# Designing a minibinder for a Methanospirillum hungatei ADP ribosyltransferase domain-containing protein

Target sequence: MYLHIANIDSSFNKPDSITTERNNHFFGLGIEKAKDIIKDGAYHEPAYRSSSLDLSTAYGFAAKERDESGFCNVFMFQTPPGTKALSLGDGEYEYLMPRGEEYVVGDIFNADRFEYKHTDYGVERVTPLEKVRMILLKRVIR

Starting binder: EKVVYDEDGRIVAKLVIEDDRAVLTLYNLRTGNEHRLTFPLDPDTGEPLIVVDVDEDGNLKIYRRR

Computed backbone of the complex, before any changes:
């Protein structure tokens, strides 16, 4: 158990764990956890927070739970170039943040409709999705 | 409409009013995909409830209009 944590932590010391581009990261959480974070105005992640640069991927996880008004909860945070974040390989859109990251809740806004425009076999498609509450986070950098 | 660019001149976000709704488009530079979020307008002012901009460090800012 302890050995596995030390191995993951050491991966963040390697040069290729440093980002070279500005990124927007998204992740979804269930209703109860999201309500706690919004109420607290802050979010402490004791483990390694996983996120995707692709909002629709995060939406897929968030959409498993919707509140009584139909909103699921997607969190967003931003990282500048030079951020410690471990790419999880496949897809190249998922990142793992170092353990113990802290976030402060910024603005929250409700989108009545979410659409995902993408290319499928060379053809543009619009995939209509449903309501999403976007919770903007600011990373606490120490 | 408001269009937001990164420090390299690439589009990262766009906010427009369409059919009495605010439409925010977020662009993913890595995939080229577009994510469109639709909001009602402020009933008092007719303006979008959010503002998009870029801060001094080049970070995309999305915040509630006051």
């Amino acid at each position: 158990m302890y050995l596995h944590i030390a191995n993951i932590d050491s991966s963040f010391n390697k040069p290729d764990s440093i980002t070279t581009e500005r990124n927007n990261h998204f992740f979804g959480l269930g209703i109860e956890k999201a309500k706690d974070i919004i109420k607290d105005g802050a979010y402490h992640e004791p483990a390694y927070r996983s996120s995707s640069l692709d909002l629709s991927t995060a939406y897929g996880f968030a959409a498993k739970e919707r509140d009584e008004s139909g909103f699921c909860n997607v969190f967003m945070f931003q990282t500048p170039p030079g951020t410690k974040a471990l790419s999880l390989g496949d897809g190249e859109y998922e990142y793992l943040m170092p353990r113990g990251e802290e976030y402060v809740v910024g603005d929250i806004f409700n989108a009545d409709r979410f659409e995902y425009k993408h290319t499928d076999y060379g053809v543009e498609r619009v995939t209509p999705l449903e309501k999403v509450r976007m919770i903007l986070l600011k990373r606490v950098i120490r | 409409e408001k269009v937001v660019y990164d420090e390299d001149g690439r589009i990262v976000a766009k906010l427009v009013i369409e059919d009495d709704r605010a439409v925010l488009t977020l662009y993913n530079l890595r995939t080229g995909n577009e994510h469109r979020l639709t909001f009602p307008l402020d009933p008092d002012t007719g303006e979008p409830l959010i503002v998009v901009d870029v801060d001094e460090d080049g970070n995309l800012k999305i915040y509630r209009r006051r």

Nothing here was measured: every structure and outcome is a computed prediction.

## E7P/N28E/L37R

What do E7P, N28E and L37R do to the starting binder? The candidate ranks far worse, and the model cannot place it confidently. Binder E7 had formed a salt bridge with target R22, and N28 a hydrogen bond to the target's L53 backbone. L37, on the binder's fourth strand, lay against target A111 and F114, a nonpolar patch that probably suits arginine poorly.

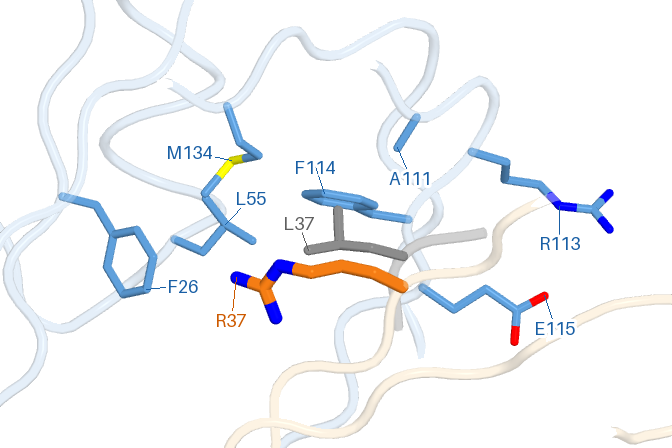
L37R near target A111 and F114, with the old side chain gray, the new one orange and target residues blue. Dashes in these pictures mark polar contacts in a single prediction; some don't hold up in repeat predictions, and the text doesn't count them.

## L29P/T31S/E34K/R36K

How does the start respond to L29P, T31S, E34K and R36K? This set comes out ahead in the prediction and becomes the running best. In a binder loop, position 29 still makes no steady contact, and S31 rests on target Y93 as threonine did. On the fourth strand, K36 keeps the backbone hydrogen bond to target E115, while K34 gives up a salt bridge and backbone pairing with target K117. Binder N28 trades its hydrogen bond to target L53 for one to D54. These contacts don't readily explain the gain.

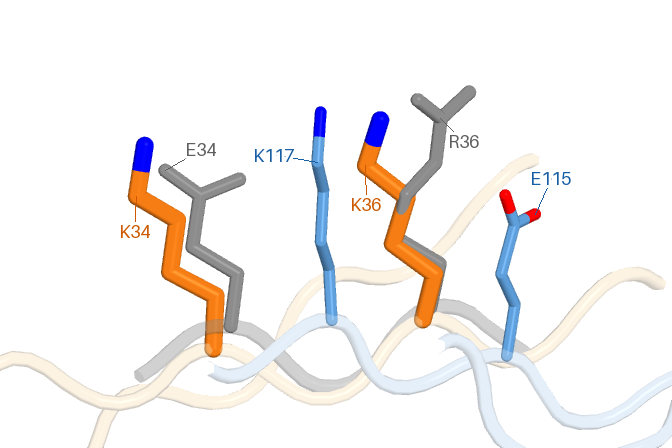
E34K and R36K beside target E115 and K117.

## E7Q/L26I/H35L/G58R

Where do E7Q, L26I, H35L and G58R lead? The candidate scores far below the running best, with no reliable placement. Binder E7 and the G58 backbone had held target R22, and binder L26 touched target F26. H35 had packed among target L55, F114 and Y116 while hydrogen bonding to S56, which a leucine side chain cannot do. Any of the four could be responsible.

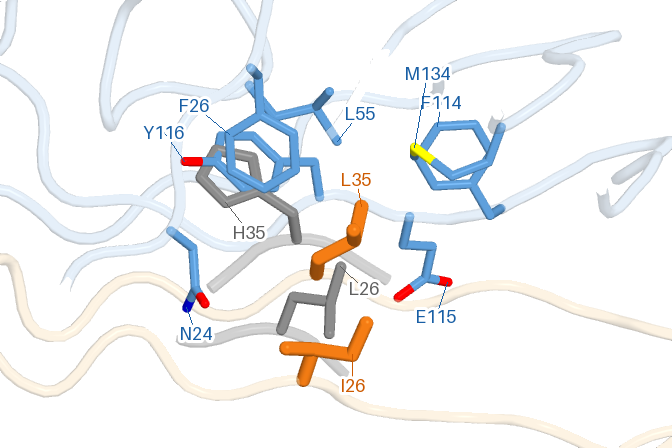
H35L and L26I near target F26, L55, F114 and Y116.

## N28F/L37M/P40Y

What about three hydrophobic side chains, N28F, L37M and P40Y? They are predicted to be strongly deleterious, leaving the binding mode uncertain. Phenylalanine cannot reproduce N28's hydrogen bond to target D54. Methionine is nonpolar but may fit target A111, F114 and M134 less well than branched leucine. Binder P40 had only grazed the target.

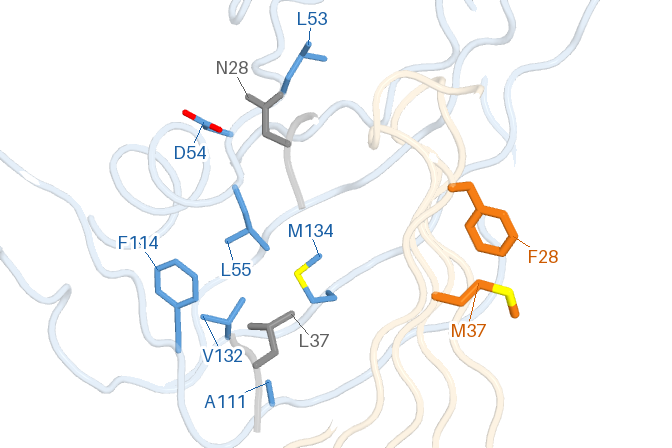
L37M and N28F overlaid on the earlier design's pose, near target D54, F114 and M134.

## K34S/L37H/F39A

How do K34S, L37H and F39A fare? Together they underperform badly in silico. Binder S34 pairs with the target's K117 backbone. H37 still touches target A111 and F114 but loses M134, and A39 loses phenylalanine's packing on target F109, N110 and A111. Reduced hydrophobic burial is a plausible cause.

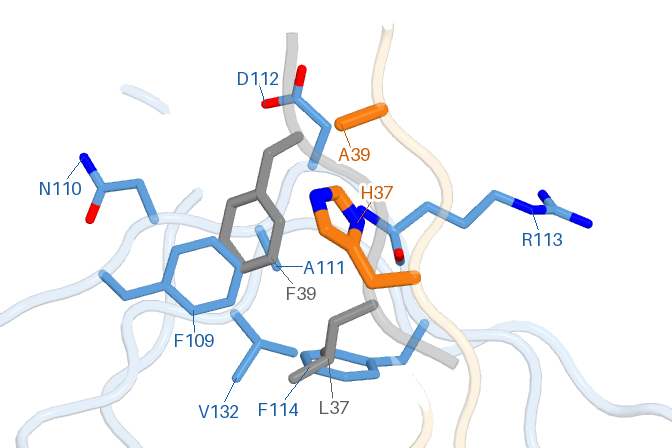
L37H and F39A facing target F109, A111 and F114.

## H35S/K36R/R64K

What follows from H35S, K36R and R64K? The candidate ranks better and takes over as the running best. Binder S35 touches only target L55 and F114, far less than histidine did. R36 adds a salt bridge to its backbone bond with target E115. On the sixth strand, K64 stays on target F109 and exchanges a hydrogen bond to I108 for one to D107. The smaller serine may let the strands settle together, as binder K34 now packs on target K117 and L37 reaches V132, but no substitution is isolated.

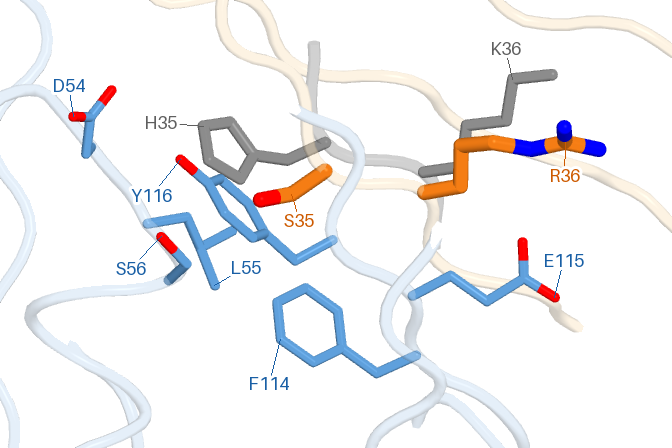
H35S and K36R near target L55, F114 and E115.

## N33L/N59R/I62R

What happens with N33L, N59R and I62R? The result ranks far worse, and no dependable complex emerges. Leucine cannot make N33's hydrogen bonds to target D54 and Y116. Position 59, which bonded to target R22, now carries a like charge. Position 62 brings another charge to the site where isoleucine met the target's nonpolar M76, F109 and L136.

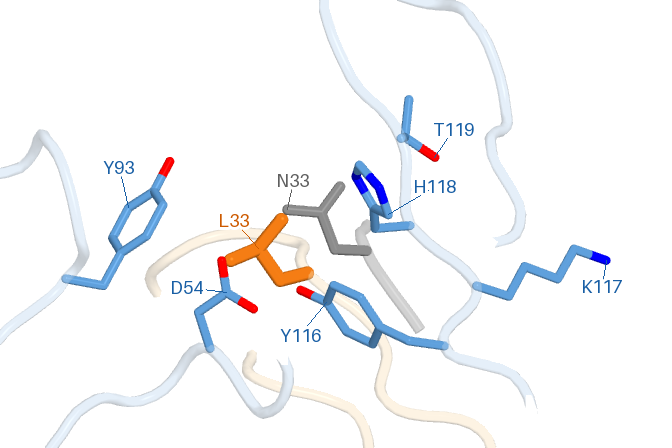
N33L near target D54, Y116 and H118.

## S31L/F39D/G58Y/Y63K

How do S31L, F39D, G58Y and Y63K compare with the running best? They come out behind in the prediction, and the binder shifts on the target. Binder L31 packs on target L53, D54 and Y93 but lacks serine's hydrogen bond, and K63 touches target D107. Y58 loses the backbone bond to target R22, while D39 abandons the surface around target F109. Those last two losses may outweigh the added packing.

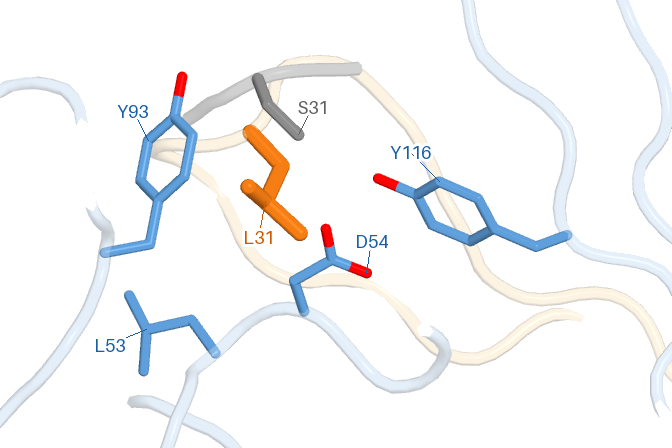
S31L beside target L53, D54 and Y93.

## K34W/L37I/F39T/K64Y

What is the effect of K34W, L37I, F39T and K64Y? This combination scores below the running best. Binder W34 adds contact with target V126, and Y64 keeps lysine's partners. I37 retains target F114 and gains F109 but leaves A111 and V132, while T39 loses target N110. Smaller or differently branched side chains may fill this patch less well.

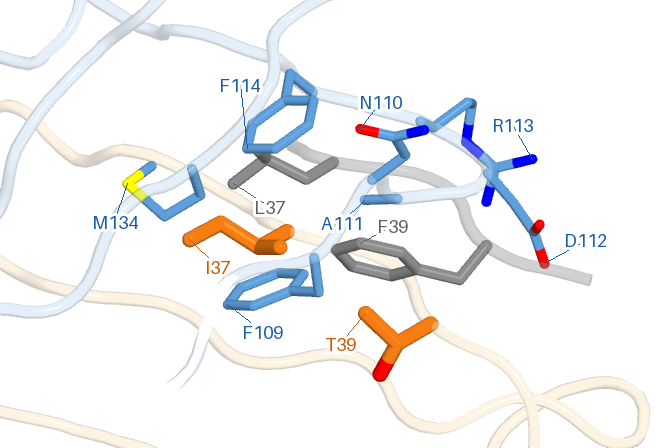
L37I and F39T opposite target F109, A111 and F114.

## R30F/R36Y

What if two arginines become aromatic, through R30F and R36Y? The pair is predicted to be beneficial and is carried forward. In the binder loop, F30 gives up a salt bridge with target E21 and hydrogen bonds to N23 and Y95, and packs on E21, L53 and Y93. Y36 keeps the backbone bond to target E115, replacing its salt bridge with packing on E115 and Y116. Rings may cover these surfaces better than flexible arginines, though the two contributions cannot be separated.

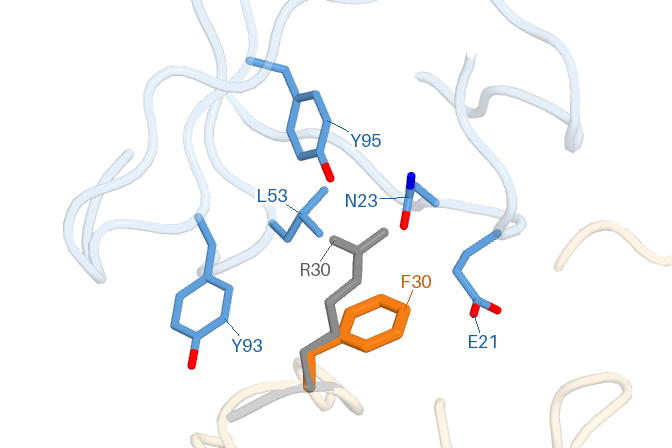
R30F among target E21, L53 and Y93.

## E7L/V12L/N33T/I62M

Where does a candidate with E7L, V12L, N33T and I62M land? It ranks far worse than the running best. Binder L7 loses the salt bridge to target R22, and position 12 still only brushes the target. T33 keeps a hydrogen bond to target D54 but not to the T119 backbone. M62 trades target F109 for L136. Several modest losses may be adding up.

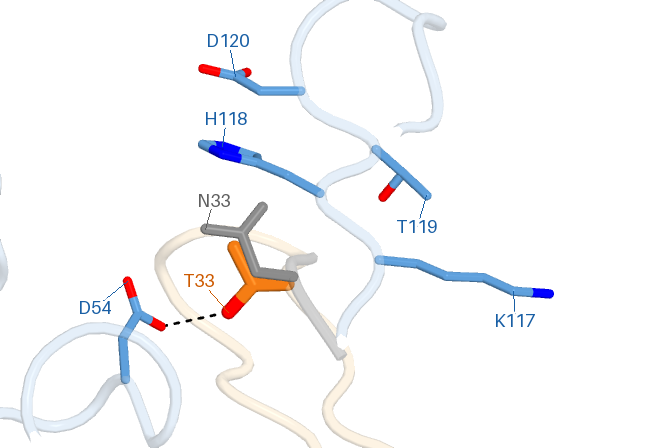
N33T near target D54, H118 and T119.

## L26F/F39V/I62S

What comes of L26F, F39V and I62S? The prediction puts them far behind and finds no trustworthy arrangement. Binder L26 had nestled against target F26, L55 and M134, where a ring could be too large. Binder F39 and I62 both lay on target F109, so shrinking them together probably leaves it poorly covered.

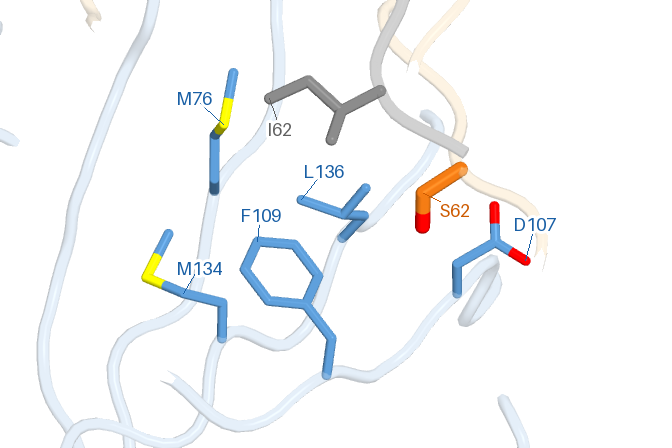
I62S facing target M76, F109 and L136.

## E7D/S31T/K34A/K64R

And what of E7D, S31T, K34A and K64R? They are predicted to be neutral, so the running best stays. Binder D7 preserves the salt bridge with target R22. T31 remains on target Y93 without the hydrogen bond to D54, and R64 remains on target F109 while bonding to the I108 backbone. A34 loses packing but still pairs with the target's K117 backbone, suggesting that the side chain there matters little.

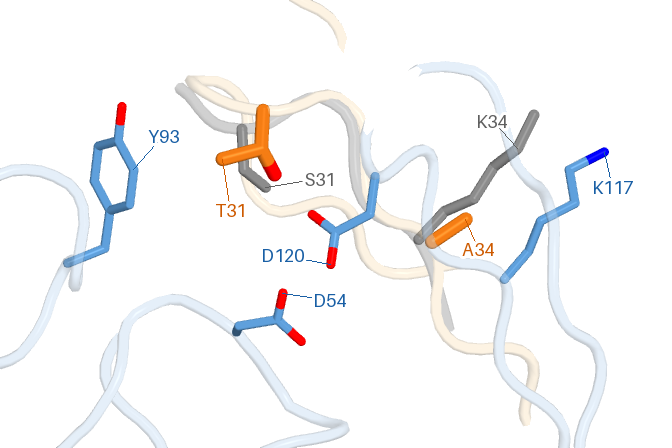
S31T and K34A near target D54, Y93 and K117.

## R21A/F39S

How does the binder take R21A with F39S? It scores far below the running best, and its position on the target becomes uncertain. Removing binder R21 should ease a like-charge encounter with target R113. The likelier cause is therefore F39S, which strips away the ring that covered target F109, N110 and A111.

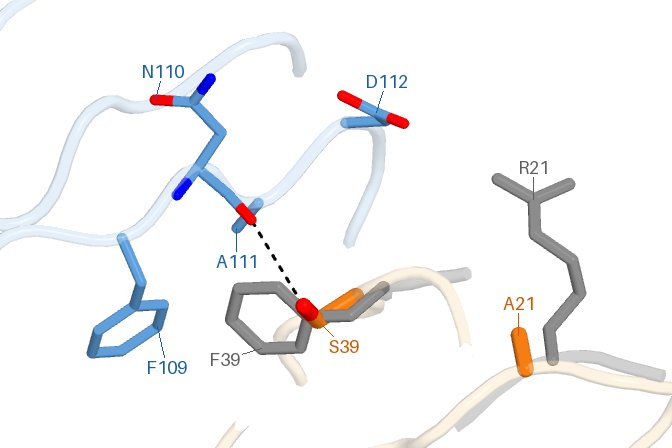
F39S and R21A near target F109, A111 and D112.

## L37E/I50F

What do L37E and I50F bring? The pair ranks far worse, with no convincing docking. Glutamate would bury a charge where leucine met target A111, F114, V132 and M134. On the fifth strand, phenylalanine might also crowd the contact I50 made with target F109.

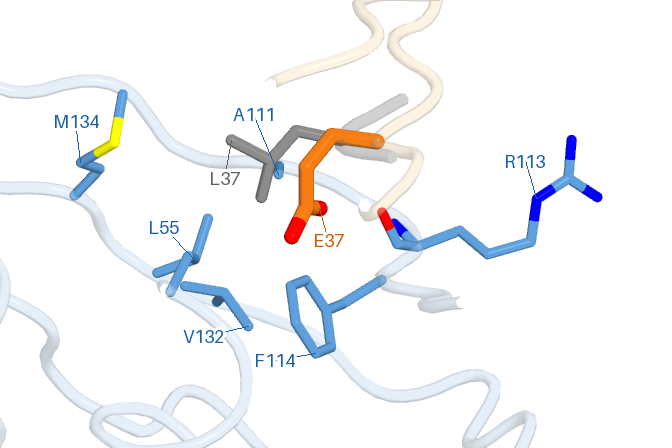
L37E overlaid on the earlier design's pose, near target A111, F114, V132 and M134.

## S35G/G58Q/I62M

How do S35G, G58Q and I62M perform? The trio underperforms in silico. Binder Q58 keeps the backbone bond to target R22, but G35 only skims target L55 and F114, and M62 again leaves target F109 for L136. Both packing losses may count, and glycine also tends to destabilize strands.

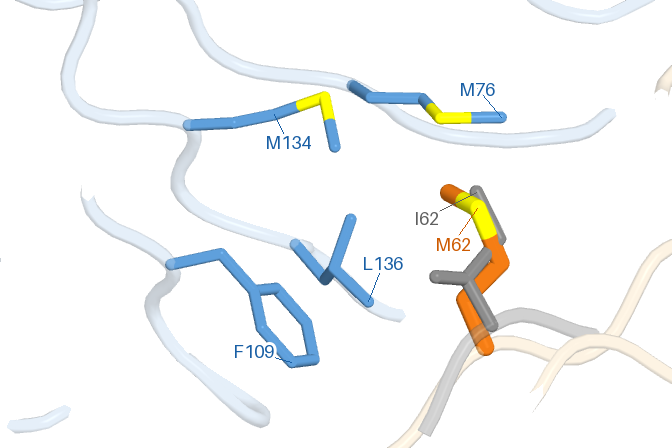
I62M near target M76, F109 and L136.

## F30W/P40F/L60A

What do F30W, P40F and L60A change? The candidate falls far behind in the prediction, which cannot settle on a complex. Tryptophan may be too bulky where F30 met target E21, L53 and Y93. Binder P40 hardly touched the target, and L60 bonded to target Q78 through its backbone, so any harm from those two may lie in the binder's own fold.

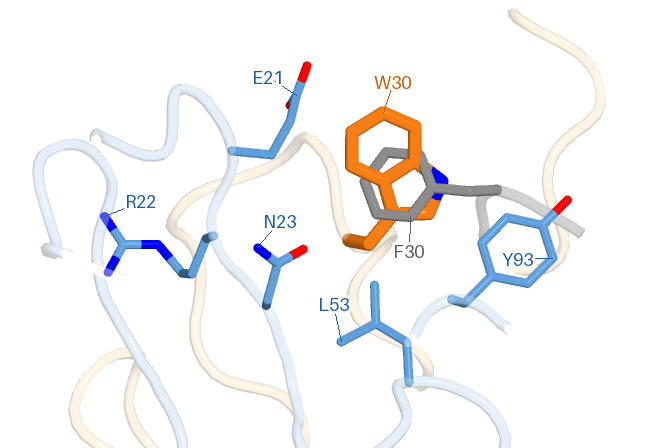
F30W overlaid on the earlier design's pose, near target E21, L53 and Y93.

## N28Y/K64E

What is the outcome of N28Y with K64E? It is predicted to be strongly deleterious. Binder Y28 packs on target F26, L53 and Y116 but loses the hydrogen bond to D54, and E64 nearly leaves target F109. Binder L37 also loses target V132 and M134, so the larger ring may be prying the interface apart.

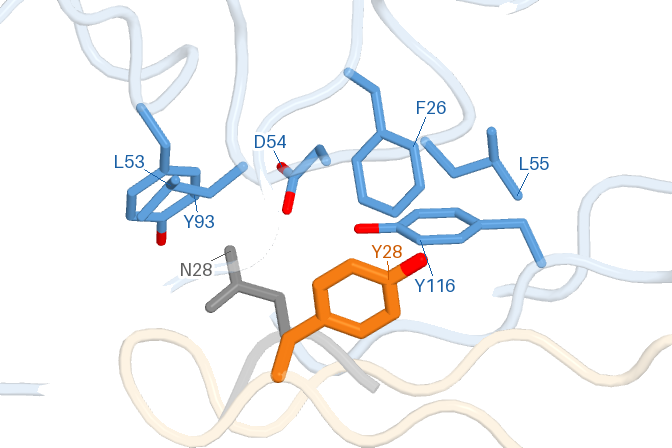
N28Y among target F26, L53, D54 and Y116.

## What this target wants from a binder

The best design overall is the R30F/R36Y candidate, which also carries L29P, T31S, E34K, H35S and R64K. It ranks far better than the start, and its interface is predicted with confidence.

Final binder: EKVVYDEDGRIVAKLVIEDDRAVLTLYNPFSGNKSYLTFPLDPDTGEPLIVVDVDEDGNLKIYKRR

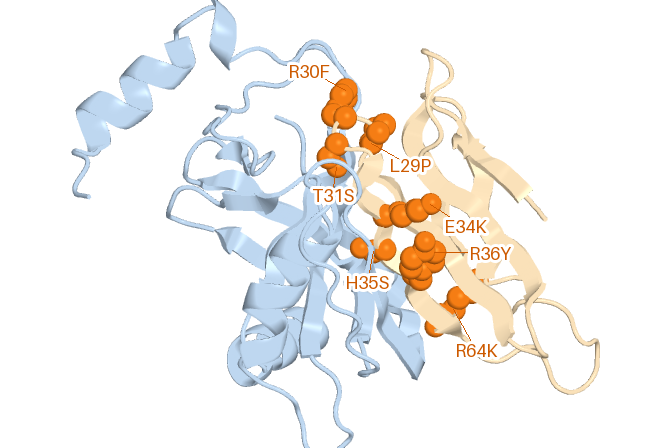
The final complex, with the target pale blue, the binder pale orange and side chains that differ from the start as orange spheres.

The predictions favor a binder strand that pairs, through the backbones of positions 34, 36 and 38, with the target between D112 and K117. Alongside it they favor binder L26, L37, F39, I50 and I62, covering target F26, M76, F109, A111, F114 and M134. Every candidate that replaced one of these ranked lower, although always with other substitutions present.

Around that core, the model prefers a small serine at binder position 35, phenylalanine at 30 and tyrosine at 36. It favors asparagines at 28 and 33 for hydrogen bonds to target D54, and an acidic residue at 7 opposite target R22. Binder positions 31, 34 and 64 look more forgiving, accepting serine or threonine, lysine or alanine, and lysine or arginine, respectively.

The predictions argue against charges at binder positions 37 and 62, smaller side chains at 39, aromatic rings at 28, and giving up the salt bridge to target R22.